Interviewer: The target is a nucleotidyltransferase domain-containing protein from Brevibacillus, possibly just one domain of it.

Target sequence: MHRQSIMNRIEQDLLKDSNILSVFYGGSIGNQNTDLHSDIDLRIVVKDEFYEEYLALKKQRAKNWGNVLFYEDDPLANYSVAHFSSFIKVDSFYYRAEDMQPSMVTS

Starting nanobody, numbered sequentially along the chain: EVQLVESGGGLVQAGESLRLSCAASGSIAGATVAGWYRQPPGKQREGVAAIYRGGTTGYAESVKGRFAISKANAKNTVYLQMNSLRPEDTAVYYCKVEKGRKDYWGQGTQVTVSS

Here is the predicted structure of the unmutated complex.
């Protein structure tokens, strides 16, 4: 399973979720032309009132994106790291909406 | 710092077996994952097999049932048993260890399978 296949599943899963306000990729996407198992650095912005619930279920969420063989579990972190059977590693970071724009008052 | 040295590659005929070894200069007992990747001629490096902390293993579909990964923490060594080799298994094989959120790679060992 290639990186693009997992990215497609991520997008299908996350973009239909009305409690997720934004999804984007960080700067580690696209390892330097050399292999197809490059890490995916995923950023997920959640409605403030759902944030804690989404953090609590981050391990289960990653299972929607493919066959997870190993999960680096840190229940206190705002991120998760899932290793898929395709040899792709996905780092997922969860943010409140207010975390993304500290100079703006959210309405 | 972990240094990795692969050995056990060579030229074999289709249907034969090889066992690759990856000797680490430091402890691999705490590694998140240890694995084997390969780069076929003219192609990008691809995952072959991995063994994760806790003993779970994973394999590329093309090698399932033919290859087996294992590790011996006491010897700081990762193994890849390769059975029923095919010409398409021809590649440079690399050992990789992830530890302390860092990736360590070996220099590679050539495996050539002739028909």
């Amino acid at each position: 399973m290639h990186r693009q296949s997992i990215m497609n599943r991520i997008e299908q899963d996350l973009l239909k979720d009305s409690n997720i306000l934004s999804v984007f990729y960080g700067g580690s996407i696209g390892n330097q032309n050399t292999d197809l198992h490059s890490d995916i650095d995923l950023r997920i912005v959640v409605k403030d009132e759902f944030y804690e619930e989404y953090l609590a279920l981050k391990k289960q969420r990653a299972k929607n994106w493919g066959n997870v063989l190993f999960y680096e579990d840190d229940p206190l972190a705002n991120y998760s790291v899932a290793h898929f059977s395709s040899f792709i590693k996905v780092d997922s970071f969860y943010y409140r909406a207010e975390d993304m724009q500290p100079s703006m008052v959210t309405s | 710092e972990v240094q990795l040295v692969e050995s056990g590659g060579g030229l074999v005929q289709a249907g034969e077996s090889l066992r690759l070894s990856c000797a680490a200069s430091g402890s691999i007992a705490g590694a998140t994952v240890a694995g084997w990747y390969r780069q076929p001629p003219g192609k990008q490096r691809e995952g072959v097999a991995a063994i994760y902390r806790g003993g779970t293993t994973g394999y590329a579909e093309s090698v399932k049932g033919r290859f087996a990964i294992s590790k011996a923490n006491a010897k700081n060594t990762v193994y890849l048993q390769m059975n029923s080799l095919r010409p398409e298994d021809t590649a440079v094989y690399y050992c990789k260890v992830e530890k302390g959120r860092k990736d360590y790679w070996g220099q590679g060992t050539q495996v050539t399978v002739s028909s």

Designer: All structures and binding effects here are computed, not measured.

Interviewer: The binder's Val33, in CDR1, grazes target His83. Is V33I predicted to bind more strongly?

Designer: No, more weakly. Ile33 packs against His83, so the added contact doesn't explain the result. The start remains our reference, the best design so far.

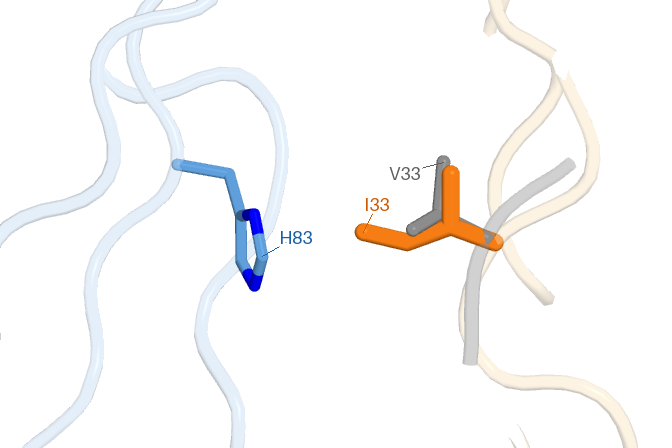
V33I beside target His83, with the old side chain gray, the new one orange and target residues blue. In every panel, a dashed line is a polar contact in that particular model; the text follows the consensus of the predictions, so the two can differ.

Interviewer: In A29S/T32S/V33E/Y52A, Ala29 has no steady contact, Thr32 meets target Phe70 and Glu72, and CDR2's Tyr52 covers target Leu69, Phe70 and His83. Is predicted affinity intact?

Designer: No, it drops sharply, with no reliable pose. Losing the tyrosine ring may uncover that largely hydrophobic patch, though four swaps share responsibility.

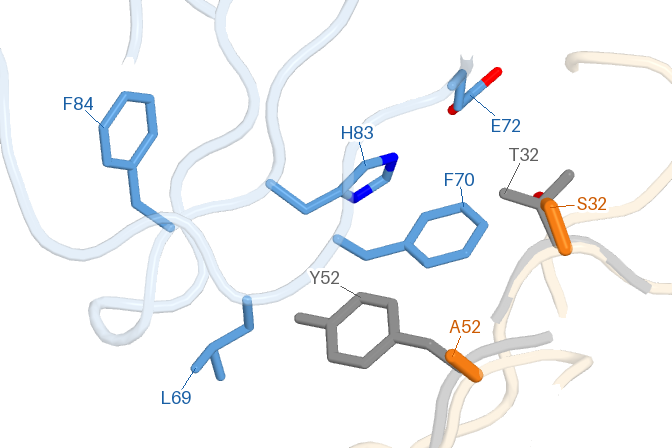
Y52A and T32S on the reference pose, near target Leu69, Phe70, Glu72 and His83.

Interviewer: Arg53 rests on target Phe70, Gly58 skims target Leu69 and Phe87, and CDR3's Glu98 pairs with target Lys89 near target Glu72. Does Y52R/R53E/G58Y/E98L reduce the modelled hold?

Designer: Yes, and the placement is uncertain. Putting charge where the ring sat could be costly.

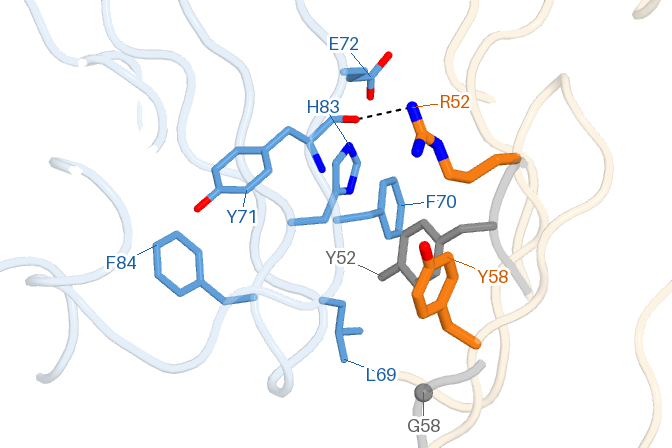
Y52R and G58Y near target Leu69, Phe70 and His83.

Interviewer: Ala50 touches target Phe87, and Arg101 brushes target Val81. Is A50S/Y52F/G58Y/R101E predicted to beat the reference?

Designer: No, it's far weaker, without a dependable pose. Phe52 keeps a ring, so the lost hydroxyl or the charge reversal at 101 may matter.

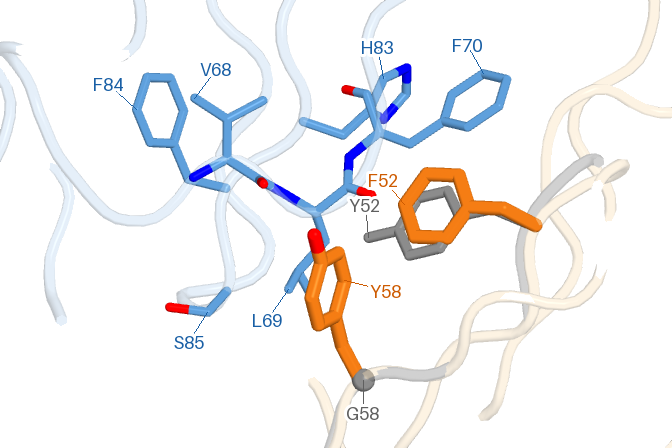
Y52F and G58Y on the reference pose, near target Leu69, Phe70 and Ser85.

Interviewer: Y52M/G58L/E98Y replaces that same ring, glycine and salt-bridging glutamate. Predicted binding: up, down or flat?

Designer: Far down, with no trustworthy pose. Flexible methionine may substitute poorly for a flat ring, and tyrosine can't form the salt bridge.

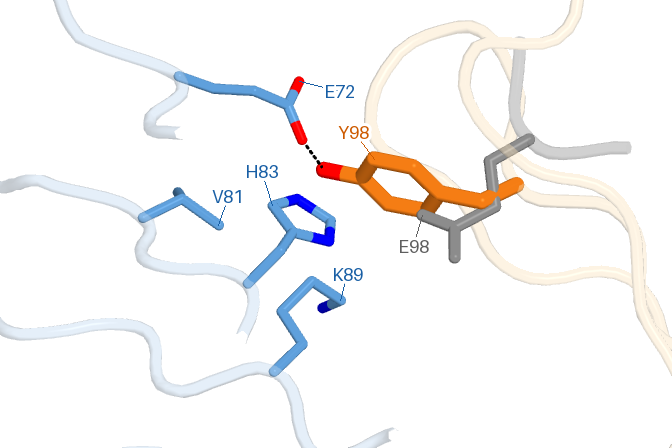
E98Y near target Glu72, Val81, His83 and Lys89.

Interviewer: Lys96, at the base of CDR3, only grazes target His37. Is K96V a predicted improvement or regression?

Designer: A large regression, leaving the pose unresolved. So faint a contact doesn't explain it; perhaps the lysine supports the loop.

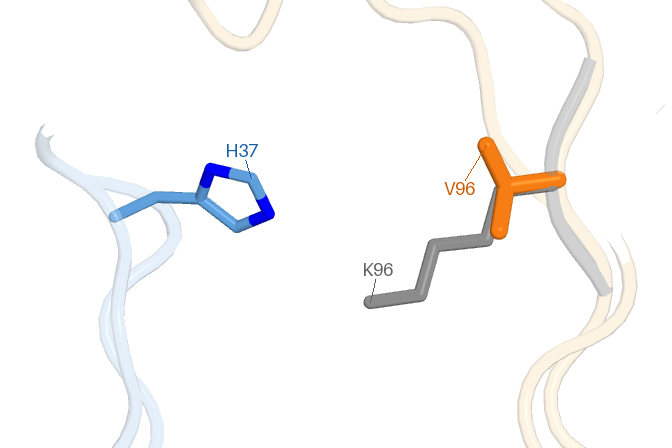
K96V on the reference pose, beside target His37.

Interviewer: T32K/V33F/Y52V changes three residues facing the target's Phe70 and His83 patch. Is it a stronger binder in the predictions?

Designer: No, weaker, and its position is unclear. Bulkier CDR1 residues may crowd the surface while valine covers less of it.

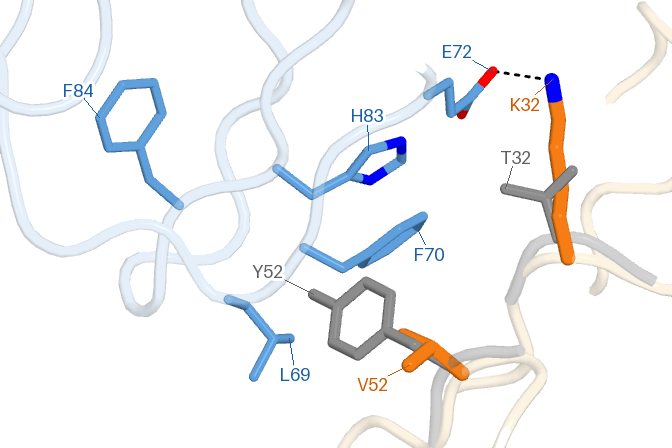
Y52V and T32K near target Leu69, Phe70, Glu72 and His83.

Interviewer: Does G58Y alone, at the glycine skimming target Leu69 and Phe87, leave predicted affinity intact?

Designer: Yes, it's about the same. Tyr58 packs against target Leu69, Ser85, Ser86 and Phe87 and hydrogen-bonds to Ser86's backbone. Binder Asp103 also pairs with target Lys89. There's apparently room here, but the reference stays.

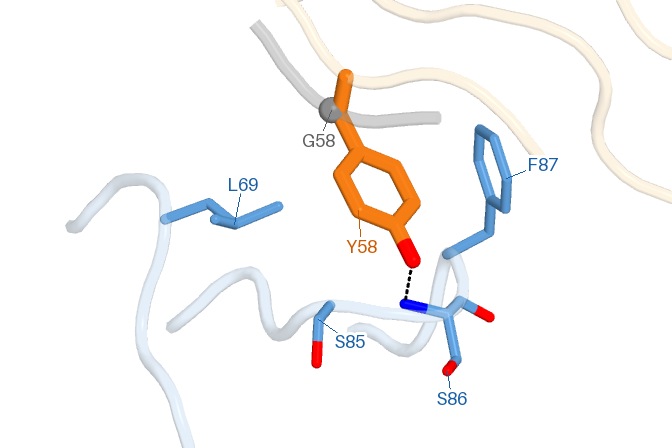
G58Y against target Leu69, Ser85, Ser86 and Phe87.

Interviewer: Gly54 has no steady contact, and Thr57 brushes target Leu69. Does A29S/T32S/G54S/T57I loosen the predicted hold?

Designer: No, it's essentially unaffected. Ser32 hydrogen-bonds to target Glu72 but leaves target Phe70, which Ser54 now touches. Ser29 and Ile57 make no lasting contact, and the Asp103 bridge reappears. Gains and losses may cancel, and the reference stands.

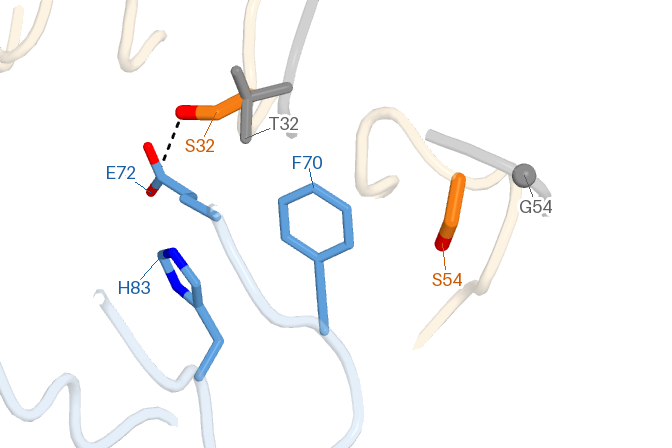
T32S and G54S near target Phe70, Glu72 and His83.

Interviewer: R101T replaces the arginine brushing target Val81. Is it computed to be stronger than the reference?

Designer: No, much weaker, with no convincing pose. Its positive charge may matter near the target's acidic residues.

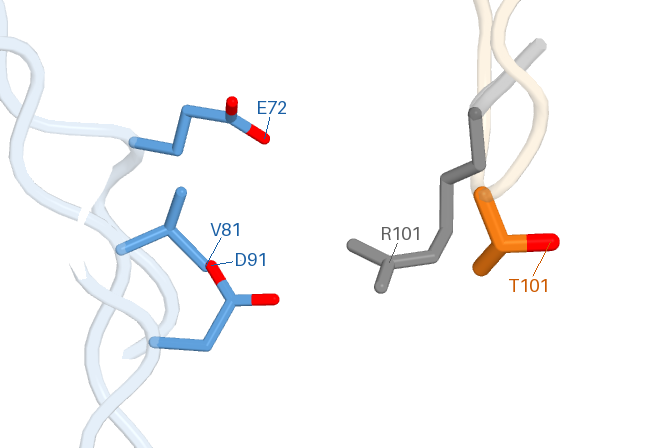
R101T near target Glu72, Val81 and Asp91.

Interviewer: T32A/R53L/G58Y changes two residues touching target Phe70, plus the glycine near target Phe87. Up, down or flat in the model?

Designer: Up, making it the new reference. Ala32 keeps target Glu72, Leu53 packs on Phe70, and Tyr58 repeats its earlier contacts. Binder Arg45's backbone bonds to target His37, while Asp103 bridges to target Lys89 near target Asp39. Leucine plausibly suits the aromatic ring, but only G58Y appears alone, and that's neutral.

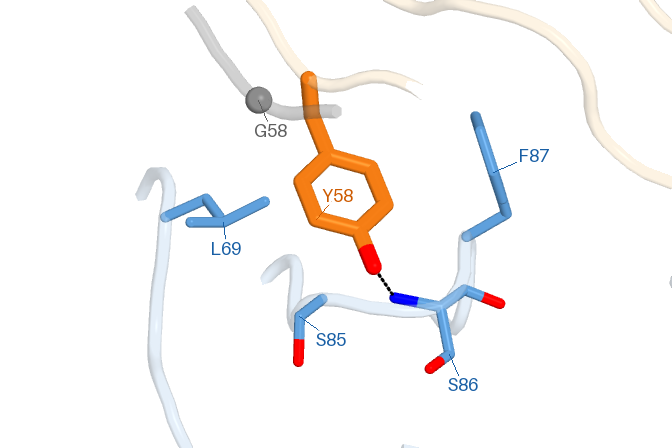
G58Y beside target Leu69, Ser85, Ser86 and Phe87.

Interviewer: A32W/Y52T/D103E alters those contacts with target Glu72 and Lys89, along with the Tyr52 ring. Predicted improvement or regression?

Designer: A steep regression, with no settled pose. Tryptophan may be too large at 32, and threonine too small at 52.

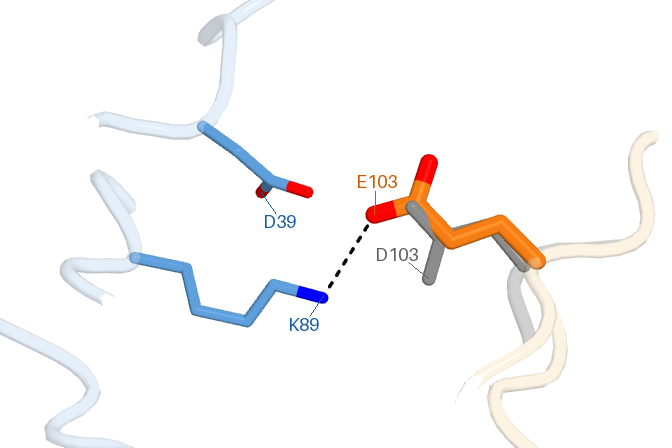
D103E near target Asp39 and Lys89.

Interviewer: Y52W/Y58S/D103E replaces both tyrosines touching target Leu69 and lengthens the aspartate. Is it expected to bind more strongly?

Designer: No, far more weakly, and the pose is doubtful. Even a larger ring may fit poorly at 52, though the other swaps cloud that.

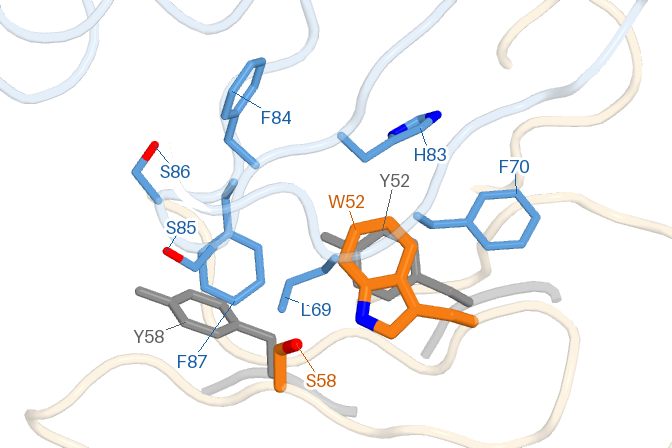
Y52W and Y58S near target Leu69, Phe70, His83 and Phe87.

Interviewer: Gly54 still lacks a steady partner. Does G54N leave predicted affinity intact?

Designer: Affinity actually increases, so this becomes the reference. Asn54 hydrogen-bonds to target Leu69's backbone and packs against target Phe70. That seemingly outweighs the contacts lost by binder Tyr37, Gln44 and Arg45 with target Phe87, Leu36 and His37, respectively.

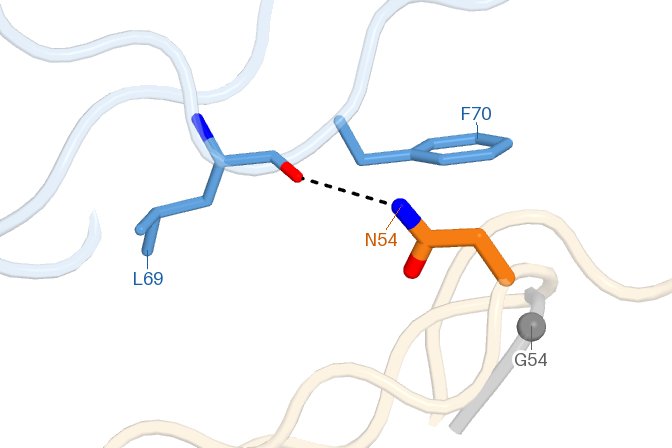
G54N beside target Leu69 and Phe70.

Interviewer: Ala50 and Tyr58 flank target Phe87, Glu98 sits between target Lys89 and Glu72, and Lys99 has no steady contact. Does A50N/Y58E/E98R/K99R reduce the modelled hold?

Designer: No, it becomes firmer, and all four carry forward. Asn50 keeps Phe87. Glu58 preserves the packing and hydrogen-bonds to the backbones of target Ser86 and Phe87. Arg98 forms a salt bridge with Glu72, though it neighbours the positive Lys89. Arg99 stays free, and binder Thr56 reaches target Leu69. Better charge matching and the extra hydrogen bond may both help, but neither is isolated.

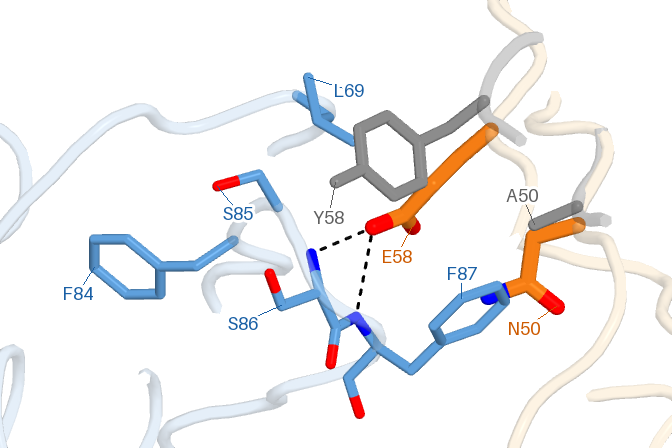
Y58E and A50N near target Leu69, Ser85, Ser86 and Phe87.

Interviewer: Y52K/N54D/R98K/D103H changes the ring, the new asparagine, the arginine paired with target Glu72, and the aspartate near target Asp39. Is it predicted to be stronger than the reference?

Designer: No, far weaker, with no credible pose. Two new charges beside target Leu69 and Phe70 could be hard to bury.

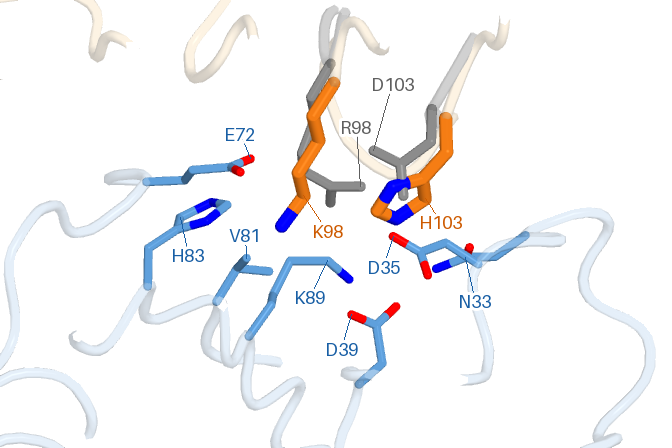
R98K and D103H on the reference pose, near target Asp39, Glu72 and Lys89.

Interviewer: Arg101 now pairs with target Glu72 and touches target Tyr79. Y52Q/L53G/E58H/R101S replaces it and three CDR2 residues packing on target Leu69 or Phe70. Predicted binding: up, down or flat?

Designer: Far down, without a reliable placement. Removing packing and a salt bridge together is probably too much.

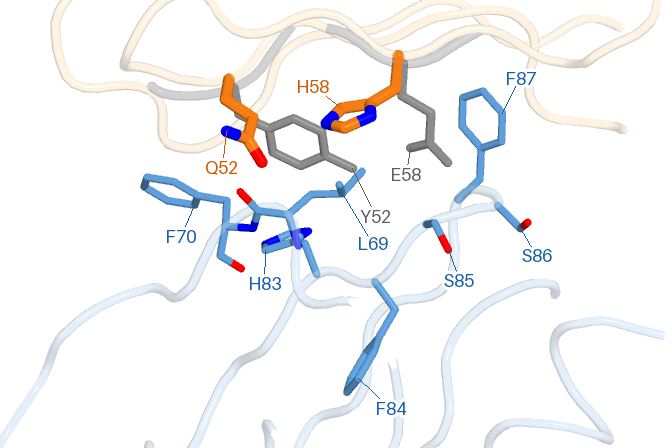
E58H and Y52Q on the reference pose, near target Leu69, Phe70, Ser86 and Phe87.

Interviewer: Which design comes out best?

Designer: The one carrying T32A/A50N/R53L/G54N/G58E/E98R/K99R. It's predicted to bind far better than the start, with a confidently modelled interface.

Final sequence: EVQLVESGGGLVQAGESLRLSCAASGSIAGAAVAGWYRQPPGKQREGVANIYLNGTTEYAESVKGRFAISKANAKNTVYLQMNSLRPEDTAVYYCKVRRGRKDYWGQGTQVTVSS

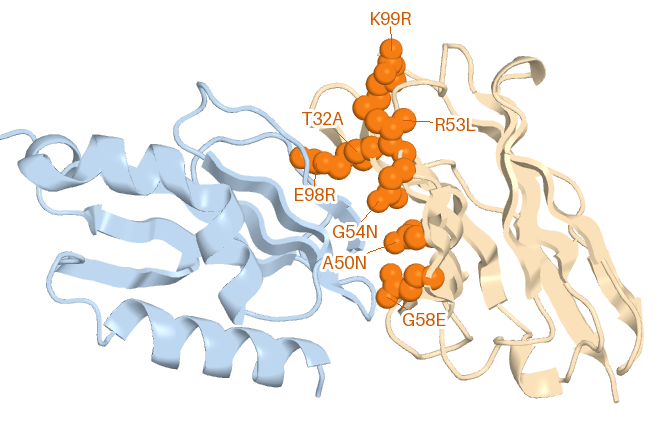
The final complex, with the target pale blue, the binder pale orange and side chains differing from the start as orange spheres.

Interviewer: What does this target want from a binder?

Designer: The predictions favor CDR2 covering target Leu69, Phe70 and His83, with tyrosine at binder position 52 and leucine at 53. Every variant replacing Tyr52 fares worse, although each includes other swaps.

Around that patch, they favor polar side chains that reach the target's backbone: Asn54 to target Leu69, and Glu58 to target Ser86 and Phe87, with Asn50 packed alongside. In CDR3, they favor arginines at 98 and 101 facing target Glu72, which a small residue at binder position 32 also touches.

They argue against isoleucine at binder position 33, valine at 96 and threonine at 101, each harmful alone despite replacing a residue with little starting contact.